# Fitting an Antibody to a Helix and Strand of Acylphosphatase

A surface that mixes nonpolar and polar groups asks two things of a binder: to cover its hydrocarbon closely, and to replace the hydrogen bonds that its polar atoms give up with water. This site on an acylphosphatase from Gammaproteobacteria posed both problems. A helix displayed aliphatic and aromatic side chains among charges and amides, while a nearby strand and loop offered accessible backbone.

Target sequence: MAKICISAFVAGKVQGVWFRKSTMDEALSYGLTGWVRNLSDGRVQVMLCGESNAVRQVEAWLQIGPALANVAQVISESLPYDESFNGFVMRGDEREC

Starting antibody Fv: VH: QVQLVQSGAEVKKPGSSVKVSCKASGYTFTDYFISWVRQAPGQGLEYLGIILPLHVKANYNEKFKGRVTITADKSTSTAYMELSSLRSEDTAVYYCARSSFFPRDGENFMDVWGQGTMVTVSS VL: DVVMTQSPLSLPVTLGQPASISCRSSQSVQYNYDNINLYWFQQRPGQSPRRLIYEASKRASGVPDRFSGSGSGTDFTLKISRVEAEDVGVYYCMQSFRFPYTFGQGTKLEIK

Structure prediction before any mutation:
Amino acid sequence: MAKICISAFVAGKVQGVWFRKSTMDEALSYGLTGWVRNLSDGRVQVMLCGESNAVRQVEAWLQIGPALANVAQVISESLPYDESFNGFVMRGDEREC
Amino acid sequence: QVQLVQSGAEVKKPGSSVKVSCKASGYTFTDYFISWVRQAPGQGLEYLGIILPLHVKANYNEKFKGRVTITADKSTSTAYMELSSLRSEDTAVYYCARSSFFPRDGENFMDVWGQGTMVTVSS
Amino acid sequence: DVVMTQSPLSLPVTLGQPASISCRSSQSVQYNYDNINLYWFQQRPGQSPRRLIYEASKRASGVPDRFSGSGSGTDFTLKISRVEAEDVGVYYCMQSFRFPYTFGQGTKLEIK
Repeated sequence: MAKICISAFVAGKVQGVWFRKSTMDEALSYGLTGWVRNLSDGRVQVMLCGESNAVRQVEAWLQIGPALANVAQVISESLPYDESFNGFVMRGDEREC
Repeated sequence: QVQLVQSGAEVKKPGSSVKVSCKASGYTFTDYFISWVRQAPGQGLEYLGIILPLHVKANYNEKFKGRVTITADKSTSTAYMELSSLRSEDTAVYYCARSSFFPRDGENFMDVWGQGTMVTVSS
Repeated sequence: DVVMTQSPLSLPVTLGQPASISCRSSQSVQYNYDNINLYWFQQRPGQSPRRLIYEASKRASGVPDRFSGSGSGTDFTLKISRVEAEDVGVYYCMQSFRFPYTFGQGTKLEIK
């Protein structure tokens, strides 16, 4: 069974709707590692790592999101598996400096 | 064999509701999305919404939000589309189709379609 | 919404001759070279739609090799190298790049 990572950007009504918390809950239920964060442009960025089938299931979930979200687009890129992540965490918001 | 079988034709009065079923077989129901599409007589295809049956949550075309409800029953491998406050322009064939919704893999997107359900709205 | 515009809308063709259908999207439906969220469907008279092409150019299983798709970005083409009687029907392009997903108006292919 192959392990993979994906990096995904989620656009739509996706901030202030429990998206990060819900993504973390979904990822942990599938045993995935990585992180989720809000971006200053209103998108959500997600890193998902683990077994390919489990990663694909959470990526599919991103197309729908939590009840209060309205997802318009998910753009993702497959990446080599990165074993450095421990668990799945919500990161702080991305900021311009 | 992968198959989607829809409920039979319906004749409805304006202002009523219709609920169309789509029963899946031959695959793991919770591994695929179910999409709903309609086609008015002599017209093109129009996308209504999509559901991930594992979570029983749908994303709707805003054009129909408030009138369309898409649900799924994992125990019977059946998806449903309900359209309320029916009008004559809702007369159409309604289709379900399955999709593996993986943005980097379109090979299984809307690859299997139901046979269609004619809904006629007339007084 | 992403608007998908097909041309022609009506396409009479002599048996054995080639056919070509154009589809243009109001914005790009491609986010990299290998990922194009563009599909072609065939609907024969009285039947459900059938997927012919996925990812702009890849034939679905069971689709004859006389069907080919091409294009990128916003401009896409479906070609039939030699039209057969069974190809009569309506052809739709579709994008799944941005929700709600949208279809072209359809191109009705008929035998002259």

Antibody residues are marked HC (heavy chain) or LC (light chain) and numbered sequentially along each chain; unmarked residues belong to the target. All structures and binding changes here were predicted by computation rather than observed.

At the start, the heavy-chain loops lay mainly against the target helix from R56 to I64, and the light chain met the strand from A72 to S76. Each design was made from the running best, initially this starting antibody, and compared with it.

## HC R104H

HC R104, in CDR-H3, hydrogen-bonded to the backbone of S76 and rested against E77. With histidine there, the modelled interaction was essentially unchanged. The shorter side chain only grazed S76, suggesting that the arginine's contacts added little net benefit. The substitution was not kept.

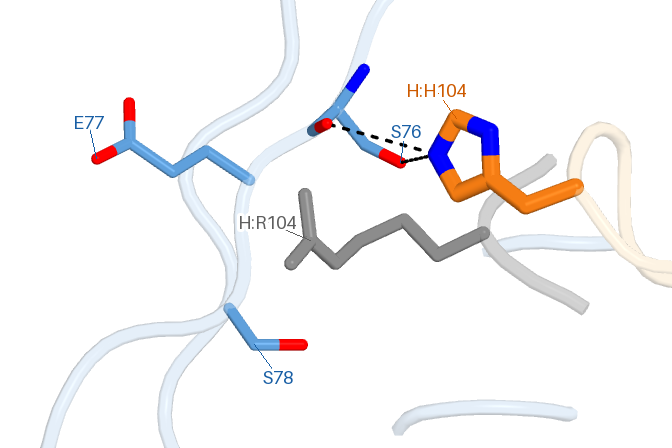
HC R104H is shown near S76, E77 and S78, with the old side chain gray, the new one orange and target residues blue. These views use one predicted model apiece and draw its polar contacts as dashes; the description keeps to bonds found in a majority of the models.

## HC D31E

HC D31 in CDR-H1, which just brushed Q57, was lengthened by one methylene. The design performed about equally in silico and was set aside. Glutamate found no stable partner, as might be expected at the rim of an interface, although HC P103 gained contact with Q63.

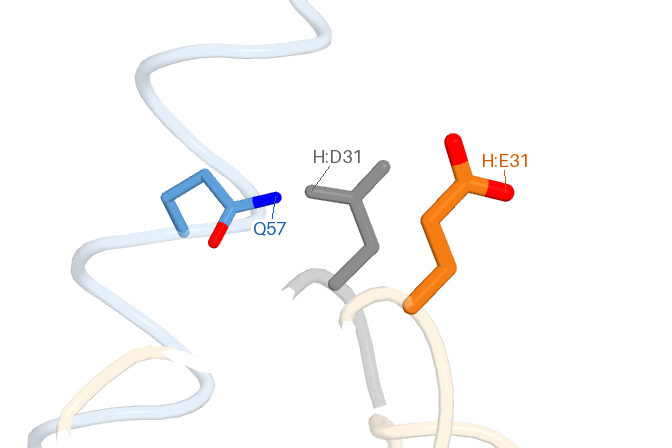
HC D31E is shown beside target Q57.

## HC F33M

Methionine replaced the CDR-H1 ring that lay against A60, Q63 and I64 on the helix. The result was a predicted loss. The complex could not be placed reliably, so the new contacts were unknown, but a flexible chain may cover this patch less well than a broad, rigid ring.

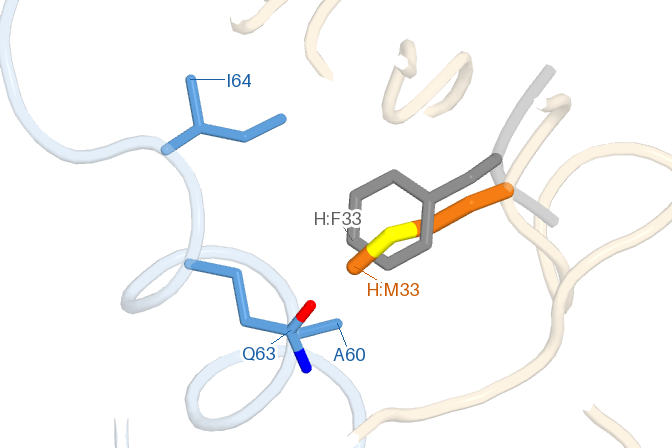
HC F33M appears with target A60, Q63 and I64.

## HC K57P

HC K57 in CDR-H2, which leaned on A67, became proline. This design underperformed by a wide margin in silico and gave no dependable binding geometry. Proline restricts the backbone and removes its amide hydrogen, so a distorted loop was a plausible cause.

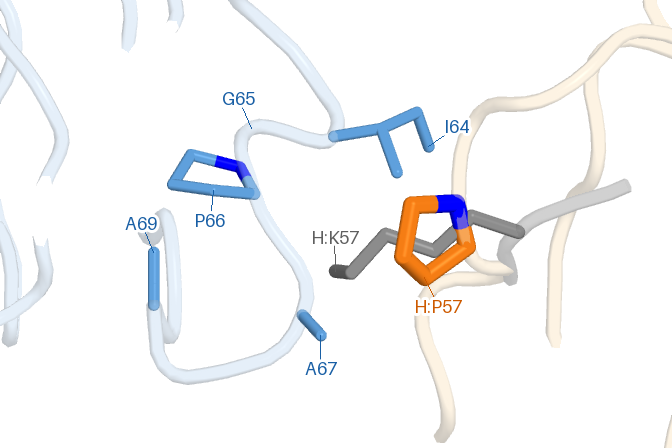
HC K57P is laid onto the earlier design's pose, near target I64, G65, P66 and A67.

## HC L52V + HC L54N + HC F101Y

In CDR-H2, HC L52 touched W61 and HC L54 skimmed Y30 and Q57; in CDR-H3, HC F101 met Q63. Replacing all three made the modelled interaction weaker and left the pose uncertain. Each substitution removed hydrocarbon or added polarity near the helix, but their effects could not be separated.

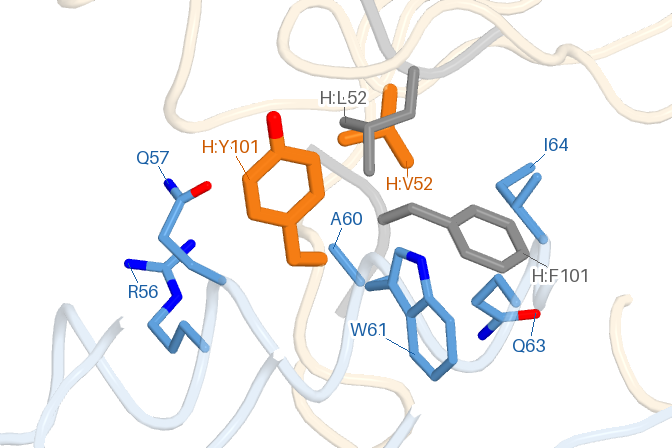
HC F101Y and HC L52V are shown with target residues including A60, W61, Q63 and I64.

## HC F101T + HC D105Q + LC Y31F

HC F101 contacted Q63, and HC D105 lay at the edge of R56. LC Y31, in CDR-L1, covered I75 and hydrogen-bonded to the S76 backbone. The three substitutions brought neither a predicted gain nor a loss and were not retained.

HC T101 sat against A60, HC Q105 had no lasting contact, and HC H55 picked up Y30. LC F31 stayed on I75 without the hydrogen bond. Unless opposing effects cancelled, neither the HC F101 ring nor the LC Y31 hydroxyl seemed essential.

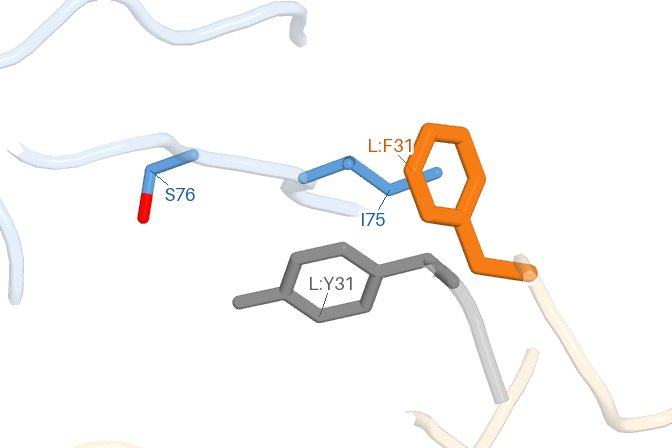
LC Y31F is shown beside target I75 and S76.

## HC K57F + HC A58W + HC R104N

Aromatic residues replaced HC K57, on A67, and HC A58, which scarcely reached I64. Asparagine replaced HC R104, the partner of S76 and E77. A large predicted loss followed, with no trustworthy pose. Adjacent bulky rings may have crowded CDR-H2, though no single substitution could be blamed.

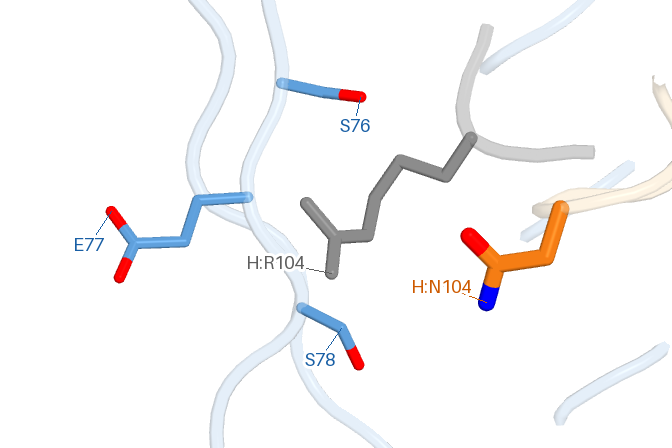
HC R104N is superimposed on the earlier design's pose beside target S76, E77 and S78.

## HC F33I

Isoleucine took the place of the ring spanning A60, Q63 and I64. The design underperformed in silico, and its contacts could not be assigned. Since methionine had fared similarly, hydrophobicity alone appeared insufficient here; the reach and flat face of phenylalanine probably mattered.

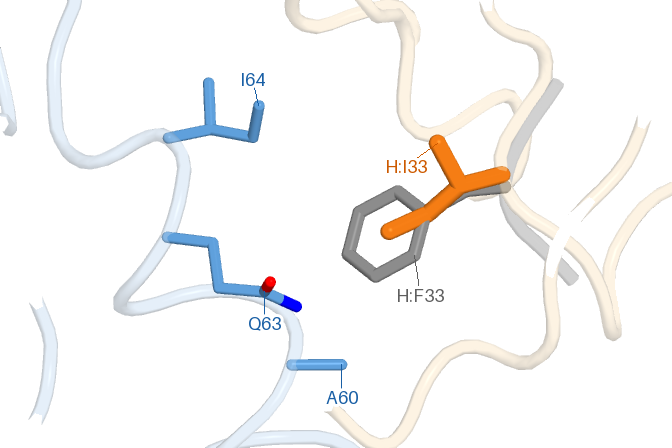
HC F33I appears with target A60, Q63 and I64.

## HC D31F + HC A58N + HC F102D

HC D31 and HC A58 made only glancing contact with Q57 and I64, respectively, whereas HC F102 in CDR-H3 lay against R56. With all three replaced, the modelled interaction became much weaker, and no reliable arrangement emerged. Aspartate can pair with arginine, but here it removed a broad surface and may have faced repulsion from E59. The other substitutions could also have contributed.

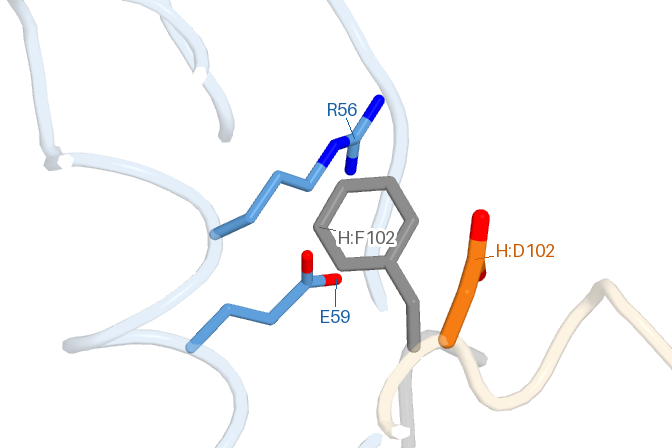
HC F102D is shown with target R56 and E59.

## HC K57F + HC R104K + HC D105Y

This design altered HC K57 on A67, HC R104 at S76 and E77, and HC D105 at the fringe of R56. It underperformed severely in silico, so the starting antibody remained the running best. Without a credible pose, contacts could not explain the result. HC K57F had now appeared in two large predicted losses, though never alone.

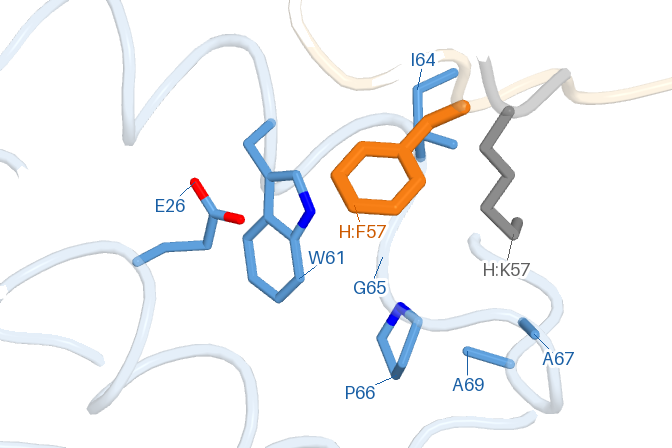
HC K57F is laid onto the earlier design's pose among target residues including E26, W61, I64 and A67.

## LC F99R

LC F99, in CDR-L3, rested on A72 and shared a backbone-to-backbone hydrogen bond with it. Arginine produced a large predicted gain, and this design became the running best.

LC R99 preserved both contacts and added hydrogen bonds to the side chain and backbone of Q63. Its long stem and polar tip apparently let it bridge strand and helix, donating bonds that a phenyl ring cannot. Elsewhere, HC N59 gained a hydrogen bond to N70, while HC F33 lost its packing against A60 and LC F97 its packing against Q73.

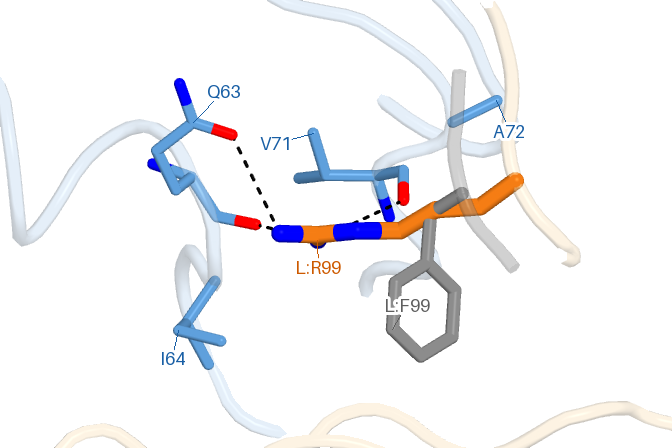
LC F99R is shown with target Q63, I64, V71 and A72.

## HC L52V + HC R104H + LC F97Y

In the new running best, HC L52 touched A60 and I64, HC R104 bonded to the S76 backbone, and LC F97 in CDR-L3 bonded through its own backbone to Q73. The substitutions made the modelled interaction far weaker.

LC Y97 kept its bond, but HC V52 reached only I64, HC H104 merely brushed S76, and HC F33 lost I64. Because HC R104H had been neutral earlier, looser helix packing was a reasonable but unproven explanation.

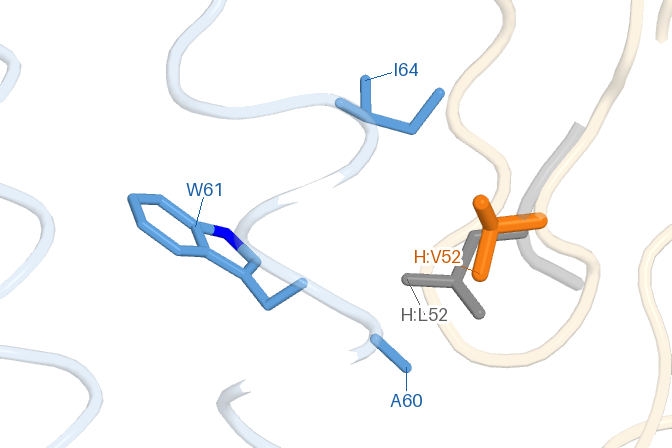
HC L52V appears beside target A60, W61 and I64.

## HC H55K + HC F101I + LC Y33P

HC H55 in CDR-H2 lay against W61, HC F101 now rested on A60, and LC Y33 in CDR-L1 had no persistent target contact. The design outperformed the running best in silico, and all three substitutions were carried forward.

HC K55 formed a salt bridge with E26, HC I101 maintained contact with A60, and LC P33 remained unengaged. Packing against E59 passed from HC F102 to HC P103. Lysine's reach to a carboxylate offered the clearest rationale, although its contribution was not isolated.

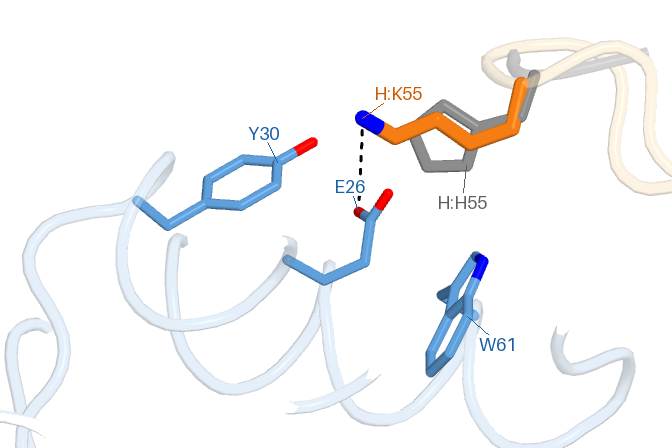
HC H55K is shown with target E26, Y30 and W61.

## HC F33I + HC R104Y + LC R98S

Before substitution, HC F33 covered A60, Q63 and I64, HC R104 bonded to the S76 backbone, and LC R98 in CDR-L3 leaned on A72. The predicted loss was large.

HC Y104 settled against I75 and S76, but HC I33 hardly reached Q63 and LC S98 only skimmed A72 and Q73. The hydrogen bonds from HC N59 to N70 and V71 disappeared, as did that from LC F97 to Q73. Shrinking two packing residues may have unsettled their polar neighbours.

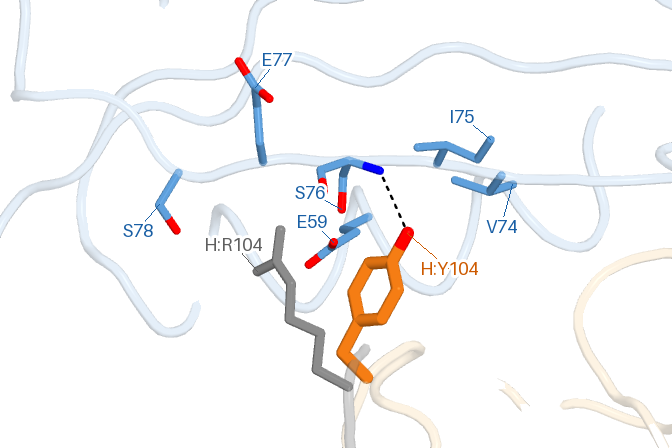
HC R104Y appears with target E59 and the stretch from V74 to S78.

## HC K57L

Leucine replaced HC K57, which by now lay against I64. The modelled interaction grew stronger, making this the running best. HC L57 held the same contact, and HC N59 also closed onto I64. Leucine probably covered this nonpolar spot without the cost of partly burying a charge, the backbone constraint of proline or the bulk of phenylalanine.

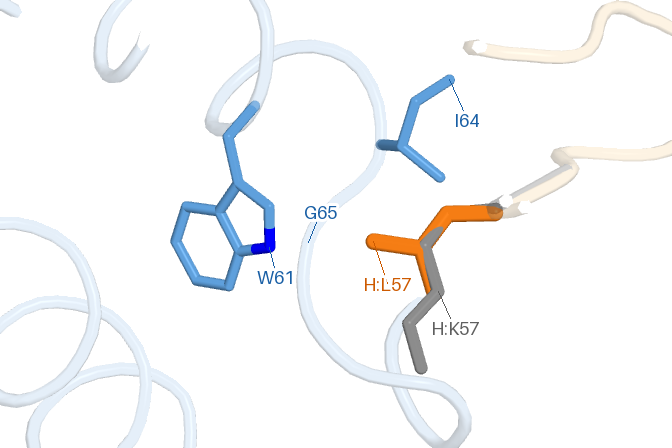
HC K57L is shown near target W61, I64 and G65.

## HC L52V + HC N59E + LC F97T

HC L52 contacted W61. HC N59, also in CDR-H2, touched I64 and hydrogen-bonded to N70 and the V71 backbone, while LC F97 bonded to Q73 and covered Q73 and I75. Changing all three led to a large predicted loss and an unresolved pose. Glutamate lacks asparagine's donor group, and valine and threonine offered less packing surface, so any of them could have been responsible.

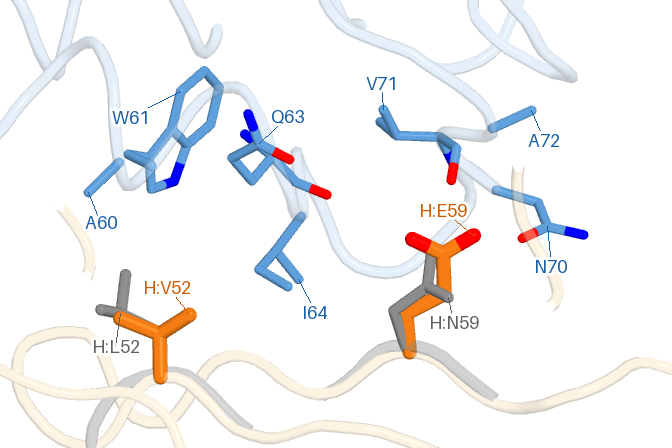
HC N59E and HC L52V are laid onto the earlier design's pose, with target residues including W61, I64, N70 and V71.

## HC L52V

HC L52, resting on W61, was shortened to valine with no accompanying substitution. The design greatly underperformed in silico. Valine touched I64 instead of W61, and LC F97 lost contact with I75. Leucine's extra reach therefore seemed important for seating the antibody, consistent with the predicted losses of every combination containing HC L52V.

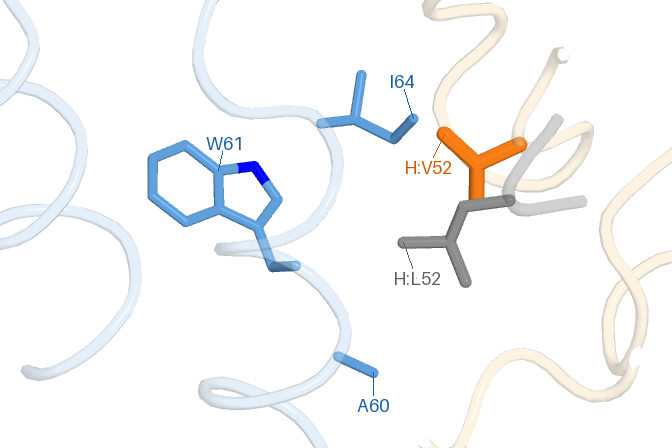
HC L52V is shown with target A60, W61 and I64.

## The final design and what the site favored

The best design overall carried HC H55K + HC K57L + HC F101I + LC Y33P + LC F99R. It far outperformed the start in silico, and its interface was predicted with confidence.

Final sequence: VH: QVQLVQSGAEVKKPGSSVKVSCKASGYTFTDYFISWVRQAPGQGLEYLGIILPLKVLANYNEKFKGRVTITADKSTSTAYMELSSLRSEDTAVYYCARSSIFPRDGENFMDVWGQGTMVTVSS VL: DVVMTQSPLSLPVTLGQPASISCRSSQSVQYNPDNINLYWFQQRPGQSPRRLIYEASKRASGVPDRFSGSGSGTDFTLKISRVEAEDVGVYYCMQSFRRPYTFGQGTKLEIK

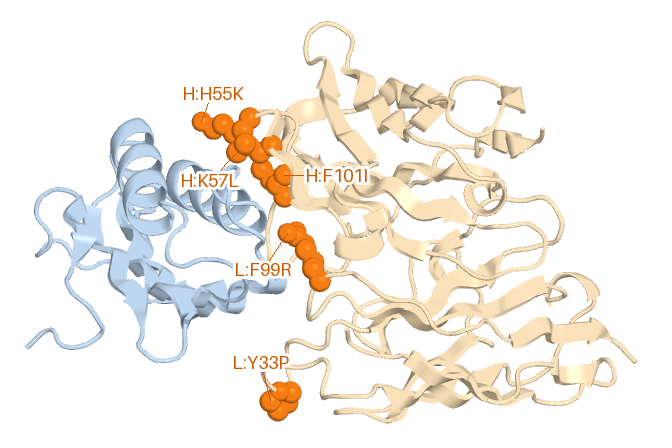
The final complex is shown with the target pale blue, the antibody pale orange and side chains that differ from the start as orange spheres.

The predictions favored closely fitted nonpolar cover for the helix: phenylalanine at HC 33 across A60, Q63 and I64, leucine at HC 52 against W61, and leucine at HC 57 against I64. Beside this core, they favored arginine at LC 99 to link Q63 with A72 and, less certainly, lysine at HC 55 to pair with E26.

The amide of HC N59 and the packing of HC F102, LC F97 and LC R98 also appeared worth preserving, though these were changed only in combinations. HC 31, HC 101, HC 104 and LC 31 tolerated some variation, even though HC R104 ultimately formed a salt bridge with E59. The predictions argued against removing the ring at HC 33, shortening HC 52 or placing proline at HC 57, and more tentatively against bulky aromatics at HC 57 and HC 58 or acidic residues at HC 59 and HC 102.